# Designing an antibody Fv against a DUF7079 protein

Target, a DUF7079 domain-containing protein from Malaciobacter molluscorum (possibly one domain of it): MNNDDQLKMWRALSDLFLDTEIEDYIYKYVARTVSECGLSLAEAEEILWYEVYPVLEGNLRIITGVWEGWSDSWLLQNLPAPVRPNSIHGDPSIIKEIKRCWQCVTEAYESQNV

Starting Fv: VH: QVQLVQSGSEVKKPGASVTVSCKASGYNTHRLAIHWVRQAPGQGLEWIGWISLLFGGINYGQKFEDRVSMTRETSISTAYMELRSLRSDDTAVYYCLTHVRREYGISSYWGQGTLVTVSS VL: DIQMTQSPSTLSASVGDRVTITCRASQTVYDKLAWYQQKPGKAPNILIYKASNLSNGVPARFSGGGSGTEFTLTISGLQPDDFATYYCQQYHSAPYTFGQGTKVEIK

The predicted pose of the binder on its target:
């Protein structure tokens, strides 16, 4: 995956962490981006949990409350992790919600590939 | 569309507490963040804090931190703001609001406002 | 707390005029700046988010500009419905403070 595709995937996945409701168009957008980047769902889910979640899950806890999204420059500066986490850690209710969102992405992905 | 409906106006004495409710209705409201803002008569807007309906995460303005509590009841998509130890300068219209990211821009939804009058 | 200062406090204008309202932040808020319109007896309504993006359903005669500490709201071709009070708000750092407001009145 090239740098442009990585940024596209980060941008799409970051929308799952907005501090507001997540509408169906977002799940469709994420699913479409997975296909456009040439990724499997499994590969995209690794990016979600190991690259995006560790940085953005805090937006759902208490501190920032971002509701309109993150810029490309912010994502490029903040998402490159020097070390991949060895486990997924955090608030169980946030993890459950992100799993629910990913299930919605998976369903949208399957609908687009009928 | 989202609608926010607030509880009715209140008259309170100094030292009392007030709780204002904000019920969200419409399509897919479970994850909304509810912000609270007030406006004293003839004055500008003042941000109080926010609460996540699903996660219960909160952020209070430092001015209010010792006197405000925000809670929610997820099953009915309702946020509550309690303001304690009321003073006459707490007289204001209290609004709840939320932001929704639509495909082609932002929409914001405001409650109708709740007048809280604090007088001896 | 980040202080938000609007100018002017009151502005008299005629239908068809171009008006500009300025909002100044005491420290950088980057592009995390919103503009609201409020009519008497009603809740505010968002016009602009992220300094320059039009909110859903807002007419194109409204535009936002600036970044960092200096921001503008411009109304091109003022309409009767535009006579209201306008507030800026930063949402970079809590508390998400508002400017004191600018009342746009009919001349």
């Amino acid at each position: 995956m090239n740098n442009d595709d990585q940024l596209k995937m980060w941008r799409a996945l970051s929308d799952l962490f907005l501090d507001t409701e997540i509408e169906d168009y977002i799940y469709k957008y994420v699913a479409r981006t997975v296909s456009e980047c040439g990724l499997s769902l499994a590969e995209a889910e690794e990016i979600l949990w190991y690259e995006v979640y560790p940085v953005l899950e805090g937006n759902l806890r208490i501190i920032t409350g971002v509701w309109e999204g993150w810029s490309d420059s912010w994502l490029l500066q903040n998402l490159p992790a020097p070390v991949r986490p060895n486990s997924i850690h955090g608030d169980p209710s946030i993890i459950k919600e992100i799993k629910r969102c990913w299930q919605c992405v998976t369903e949208a992905y399957e609908s687009q590939n009928v | 569309q989202v609608q926010l409906v607030q509880s009715g106006s209140e008259v309170k004495k100094p030292g009392a507490s007030v709780t204002v409710s904000c019920k969200a209705s419409g399509y897919n409201t479970h994850r909304l963040a509810i912000h609270w803002v007030r406006q004293a008569p003839g004055q500008g807007l003042e941000w109080i804090g926010w609460i996540s309906l699903l996660f219960g995460g909160i952020n209070y303005g430092q001015k209010f931190e010792d006197r405000v509590s925000m809670t929610r009841e997820t099953s009915i998509s309702t946020a509550y703001m309690e303001l304690r130890s009321l003073r006459s300068d707490d007289t204001a219209v209290y609004y709840c609001l939320t932001h929704v990211r639509r495909e082609y821009g932002i929409s914001s939804y405001w409650g109708q406002g709740t007048l809280v009058t604090v007088s001896s | 707390d980040i202080q938000m200062t609007q100018s002017p406090s009151t502005l008299s204008a005629s239908v068809g005029d171009r008006v500009t309202i300025t909002c100044r932040a005491s420290q950088t808020v980057y592009d995390k700046l919103a503009w609201y319109q409020q009519k008497p007896g009603k809740a505010p309504n968002i016009l602009i988010y992220k300094a320059s993006n039009l909110s859903n359903g807002v007419p194109a005669r409204f535009s936002g500009g600036g970044s960092g500490t200096e921001f503008t709201l411009t109304i091109s071709g003022l309409q009767p419905d535009d006579f209201a009070t306008y507030y800026c708000q930063q949402y970079h750092s809590a508390p998400y403070t508002f400017g004191q407001g600018t009342k746009v009145e009919i001349k």

## The site

The site combined the target's acidic D15–E23 stretch and nearby Y25, its L60–G69 segment, and a helix bearing S93, I94 and E97. In the starting design, VH R31 and VH R101 formed salt bridges to E97 and D15, respectively, and VH F55 lay against L60 and that helix. VH CDR-H3 and VL met around W67 and E68.

Every structure and binding outcome here was computed, not measured. Numbering is sequential along each chain; binder residues carry VH or VL, and unprefixed residues are the target's. Each candidate was built on and compared with the template, the best design up to that point.

## CDR-H2 and CDR-H3

Introducing VH N59L left predicted affinity about unchanged. The asparagine's hydrogen bond to the I63 backbone gave way to leucine packing against I63. Elsewhere, VH H30 gained a hydrogen bond to R100 and VH F55 lost contact with S93. These exchanges apparently balanced, and the starting design remained the template.

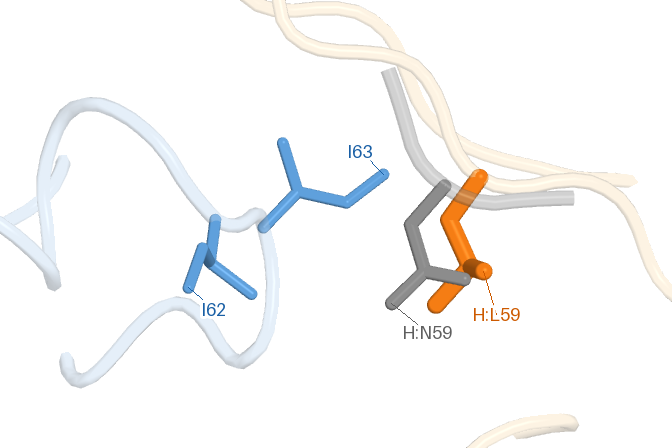
VH N59L beside I62 and I63, with the old side chain gray, the new one orange and target residues blue. In every panel, a dashed line is a polar contact in that particular model; the text goes by what most predictions agree on, which may be fewer bonds.

For the VH G57I variant, predicted affinity fell. The glycine had only grazed R61 and I62, and with isoleucine the complex could not be modelled reliably. A branched side chain may have crowded this edge or restricted the loop's backbone.

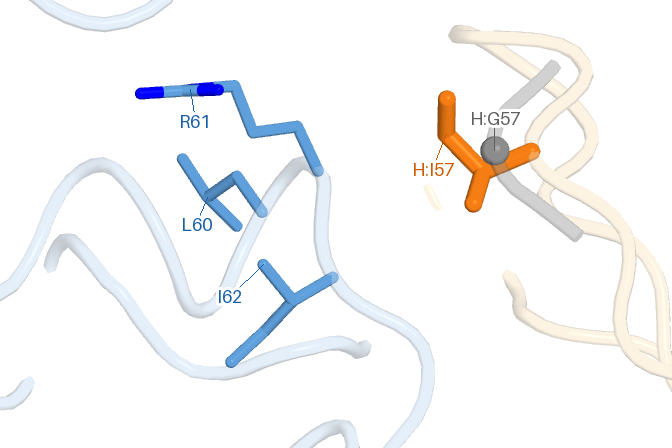
VH G57I with the target's L60, R61 and I62.

The VH E103S edit was roughly neutral for predicted binding and was not kept. Serine rested against Y25 as glutamate had, suggesting that this contact needed neither a long side chain nor a charge.

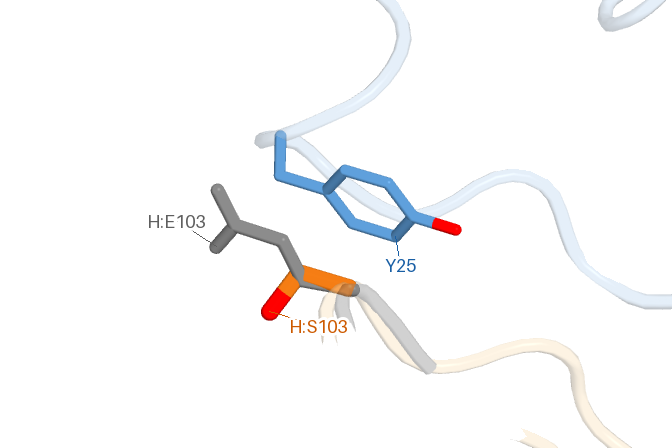
VH E103S next to the target's Y25.

Introducing VH L54W + VH R101L sharply decreased predicted affinity. VH L54 had packed against E97. VH R101 had paired with D15, lain against L18 and E68, and hydrogen-bonded to Y25 and the E68 backbone. No dependable pose emerged. Leucine cannot reproduce arginine's polar side-chain contacts, but the pair did not reveal each edit's share of the loss.

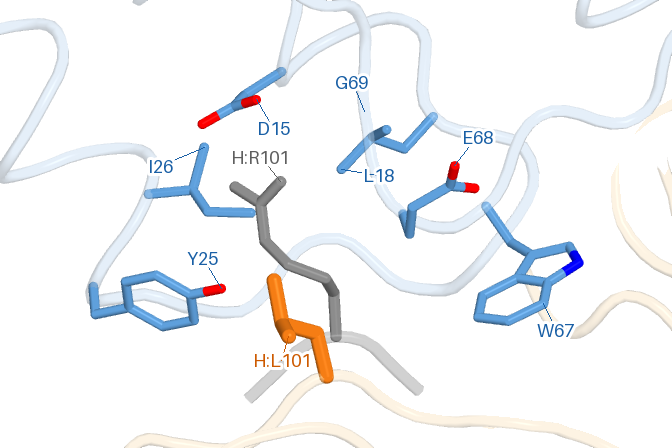
VH R101L laid onto the template's pose, near D15, L18, Y25 and E68.

For VH S52H + VH F55N, computed affinity fell steeply, and the binder's placement became uncertain. The serine had only brushed D19, whereas the phenylalanine had covered L60, S93, I94 and E97. A small amide would cover that partly hydrophobic patch poorly, though the bulkier histidine could also have contributed.

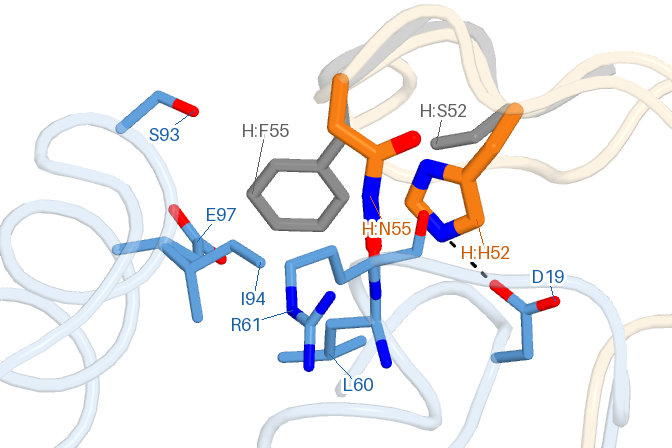
VH S52H + VH F55N with D19, L60, S93, I94 and E97.

The VH F55W edit badly hurt predicted binding. Phenylalanine's contacts with L60 and the helix gave way to an unreliable pose. Aromatic character alone was evidently insufficient, perhaps because the larger indole did not fit.

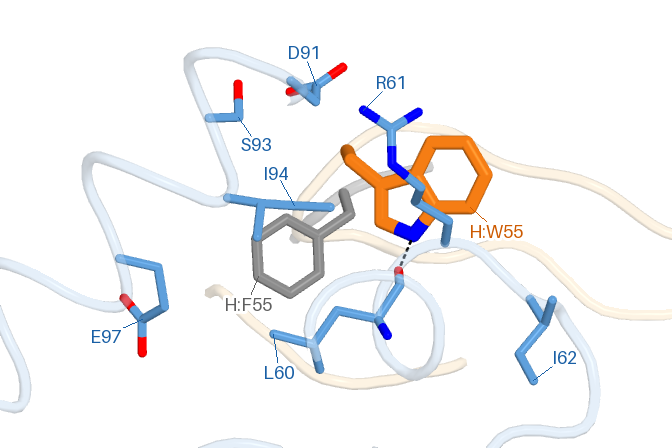
VH F55W among the target's L60, S93, I94 and E97.

## The CDR3 loops and the CDR-H2 tip

Introducing VH R102P + VL A94P increased predicted affinity, and this candidate became the template. VH position 102 lost its packing and salt bridge with E23 but kept its backbone hydrogen bond to Y25, while VH L32 lost contact with E21. Neither residue at VL position 94 touched the target consistently. Proline restricts backbone motion, so either edit might have steadied its loop, but neither could be credited separately.

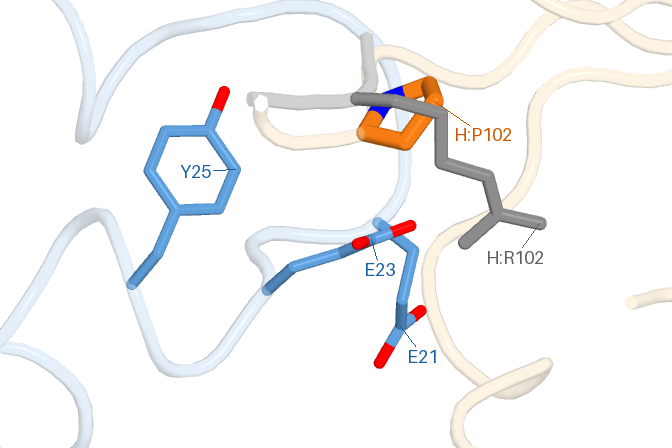
VH R102P near the target's E21, E23 and Y25.

For the VL Y91F variant, predicted affinity dropped sharply. In the new template, the tyrosine packed against W67 and E68 and also hydrogen-bonded to E68. Phenylalanine, which lacks only the hydroxyl, yielded no trustworthy pose, pointing to a role for that polar group.

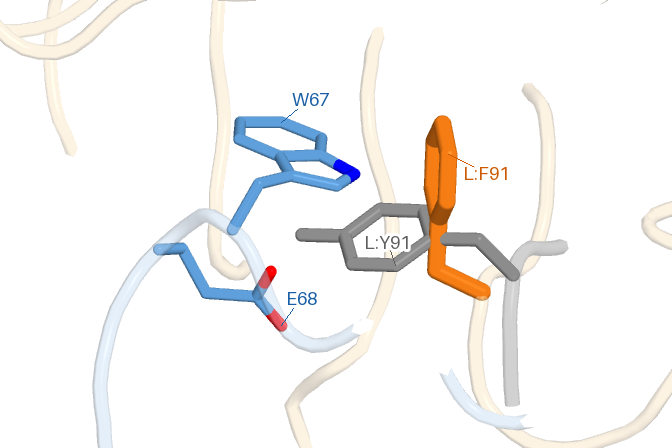
VL Y91F beside the target's W67 and E68.

The VH G57I + VH I106P pair was about neutral for predicted binding and was not adopted. The new isoleucine packed against R61, which glycine had only skimmed. Proline largely gave up the packing of VH I106 against W67 and E68, and VH W50 lost contact with I62. Gains may have offset losses. VH G57I was thus tolerated here, although whether the newer template or the accompanying edit allowed this was unclear.

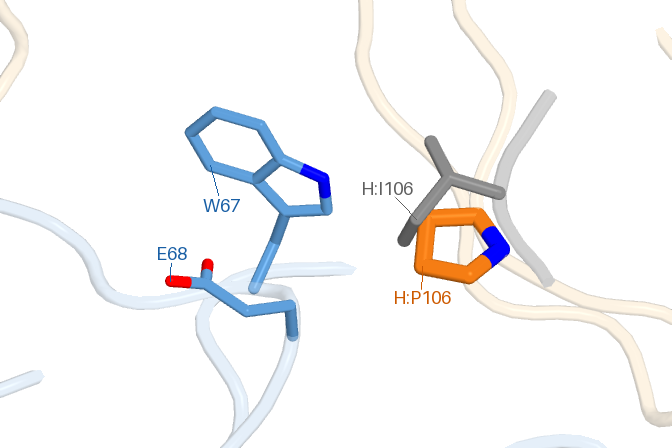
VH I106P beside the target's W67 and E68.

Introducing VH F55K greatly decreased predicted affinity, leaving no convincing pose. Lysine might in principle pair with E97, but it offers no ring to lay against L60 and I94. Together with the tryptophan result, this suggested that the patch suited phenylalanine's particular size and nonpolar face.

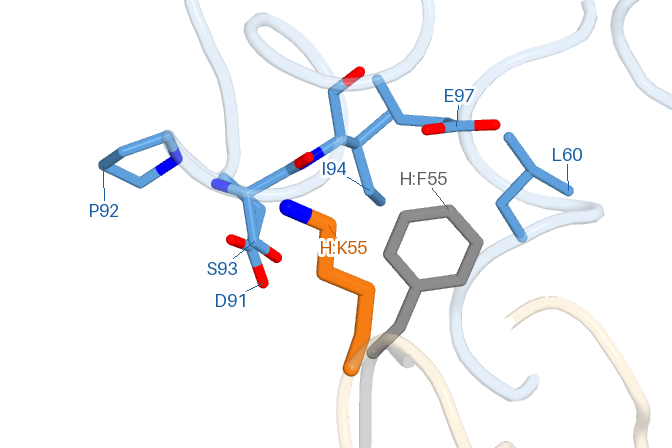
VH F55K laid onto the template's pose, near L60, S93, I94 and E97.

For the VL Y91I variant, computed affinity fell. Isoleucine still packed against W67 and E68 but could not hydrogen-bond to E68, and VH R101 lost its packing on that glutamate. New contacts from VH A33 to D19, VH W50 to G65 and VL K32 to the G69 backbone did not compensate. The missing hydroxyl was again a plausible cause, though the contacts did not explain why isoleucine cost less than phenylalanine.

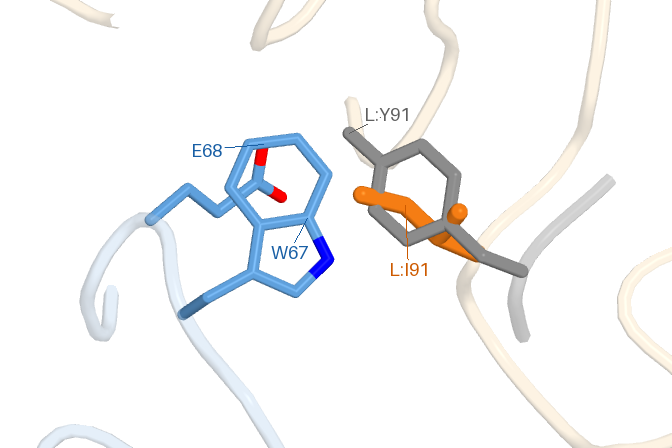
VL Y91I with the target's W67 and E68.

The VH E103M edit hurt predicted binding. Methionine packed against Y25 just as glutamate had, while VH W50 lost contact with D19. Since serine had been tolerated on the earlier template, losing the charge was an unconvincing explanation, and the local contacts offered no better one.

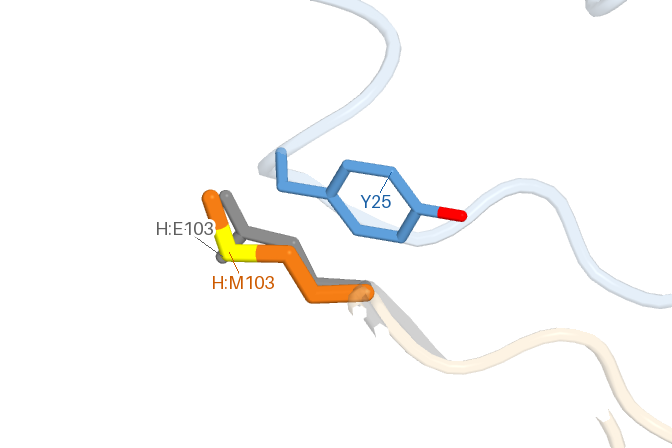
VH E103M next to the target's Y25.

## Around D15, D19 and I63

Introducing VH W50N greatly increased predicted affinity, and this candidate became the template. Tryptophan had packed against D19 and I62, whereas asparagine packed against I63. VH S52 also reached I63, VH N59 added a hydrogen bond to the I62 backbone, and VH L32 regained E21, although VH P102 lost its backbone bond to Y25. Removing the bulky ring probably let CDR-H2 settle more closely against I62 and I63.

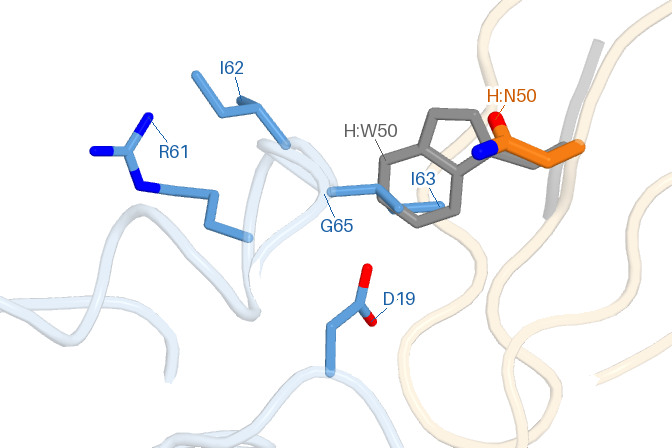
VH W50N with the target's D19, I62 and I63.

For the VH R101Q variant, predicted affinity fell steeply, and no pose could be assigned with confidence. Glutamine can donate hydrogen bonds, but it is shorter than arginine and uncharged. This single edit suggested that bridging D15, Y25 and E68 required arginine's reach and charge, consistent with the earlier pair containing VH R101L.

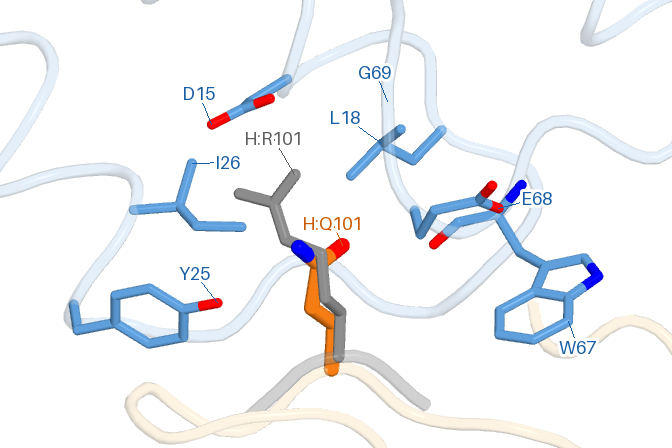
VH R101Q among the target's D15, L18, Y25 and E68.

The VH R31W + VL K32N pair severely hurt predicted binding, and the modelled complex was unreliable. VH R31 had hydrogen-bonded to the backbone of L16, L18 and T20, packed along T20–I22 and paired with E97. VL K32 had formed a salt bridge with E68. Both edits removed a positive charge facing an acidic residue, so either or both could have been responsible.

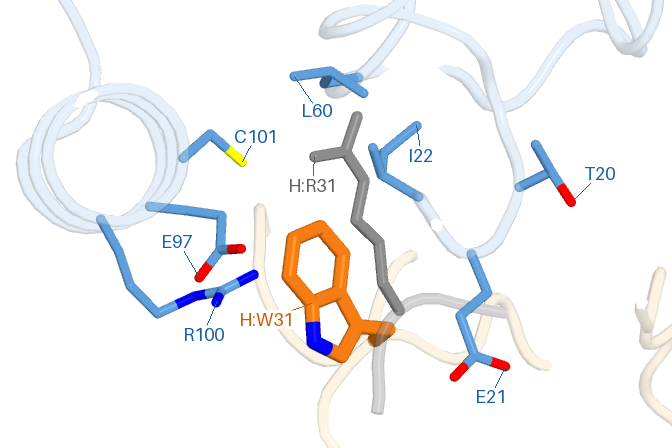
VH R31W with the target's T20, E21, I22 and E97.

Introducing VH A33Y sharply decreased predicted affinity. Alanine had scarcely reached D19, while tyrosine hydrogen-bonded to it and packed against both D19 and I63. VH H30 also gained a bond to R100. However, the contacts from VH S52 to I63 and from VH N59 to the I62 backbone, both acquired with VH W50N, disappeared. The ring may have reintroduced bulk that held CDR-H2 away, outweighing its own contacts.

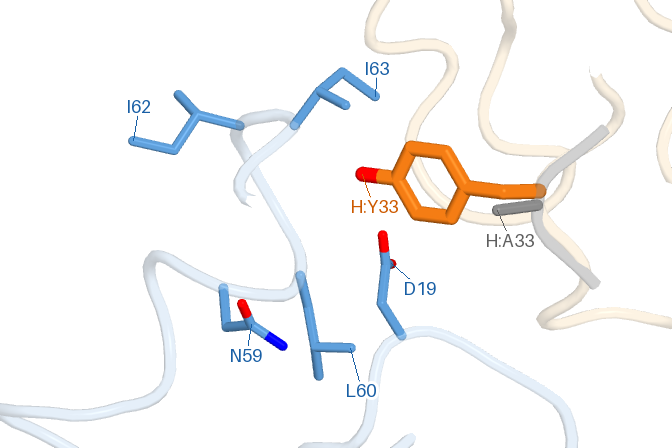
VH A33Y near the target's D19, I62 and I63.

For VH R31L + VH L54P, computed affinity dropped steeply, with no credible pose. Leucine could supply neither the arginine's hydrogen bonds to the target backbone nor its salt bridge to E97. Proline replaced a leucine that had packed against E97, and may have distorted the loop beside VH F55. The two effects could not be separated.

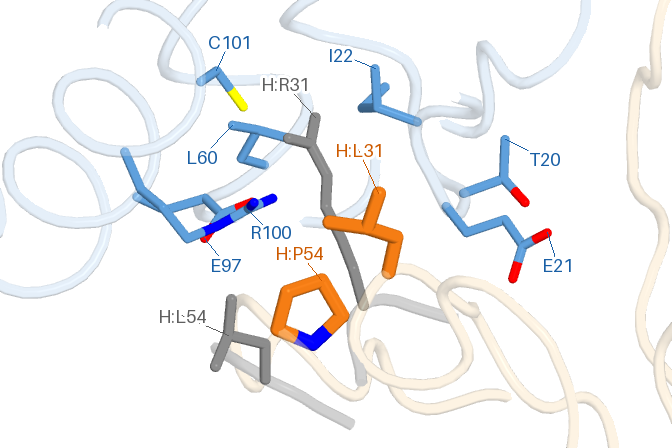
VH R31L + VH L54P laid onto the template's pose, near T20, E21, I22 and E97.

## What the target wants

The best design carried VH W50N + VH R102P + VL A94P. Its predicted binding was far better than that of the start, and its interface was modelled with confidence.

Final Fv: VH: QVQLVQSGSEVKKPGASVTVSCKASGYNTHRLAIHWVRQAPGQGLEWIGNISLLFGGINYGQKFEDRVSMTRETSISTAYMELRSLRSDDTAVYYCLTHVRPEYGISSYWGQGTLVTVSS VL: DIQMTQSPSTLSASVGDRVTITCRASQTVYDKLAWYQQKPGKAPNILIYKASNLSNGVPARFSGGGSGTEFTLTISGLQPDDFATYYCQQYHSPPYTFGQGTKVEIK

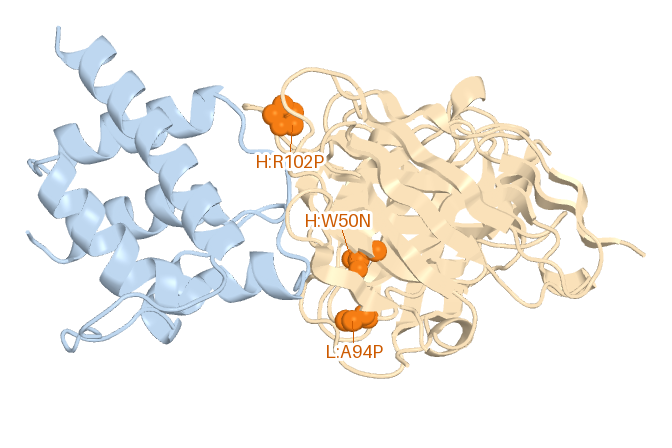
The final complex, with the target pale blue, the binder pale orange and side chains that differ from the start as orange spheres.

The predictions favored arginine at VH 101 to bridge D15, Y25 and E68, phenylalanine at VH 55 against L60 and I94, and tyrosine at VL 91 to pack against W67 and hydrogen-bond to E68. Single replacements at each lowered predicted affinity, even chemically similar ones. The contacts also supported keeping VH R31 for the L16–T20 backbone and E97, along with VH L54 and VL K32, although these were only ever edited in pairs.

Near D19 and I63, the predictions favored modest side chains: asparagine at VH 50 and alanine at VH 33. The prolines at VH 102 and VL 94 were favored as a pair, despite the lost E23 salt bridge. VH 59 tolerated leucine and VH 103 serine on the starting template, while isoleucine at VH 57 depended on context. Overall, the models argued against methionine at VH 103, against stripping the positive charges that meet D15, E68 and E97, and against large rings at VH 33 or VH 50, even when they make contacts of their own.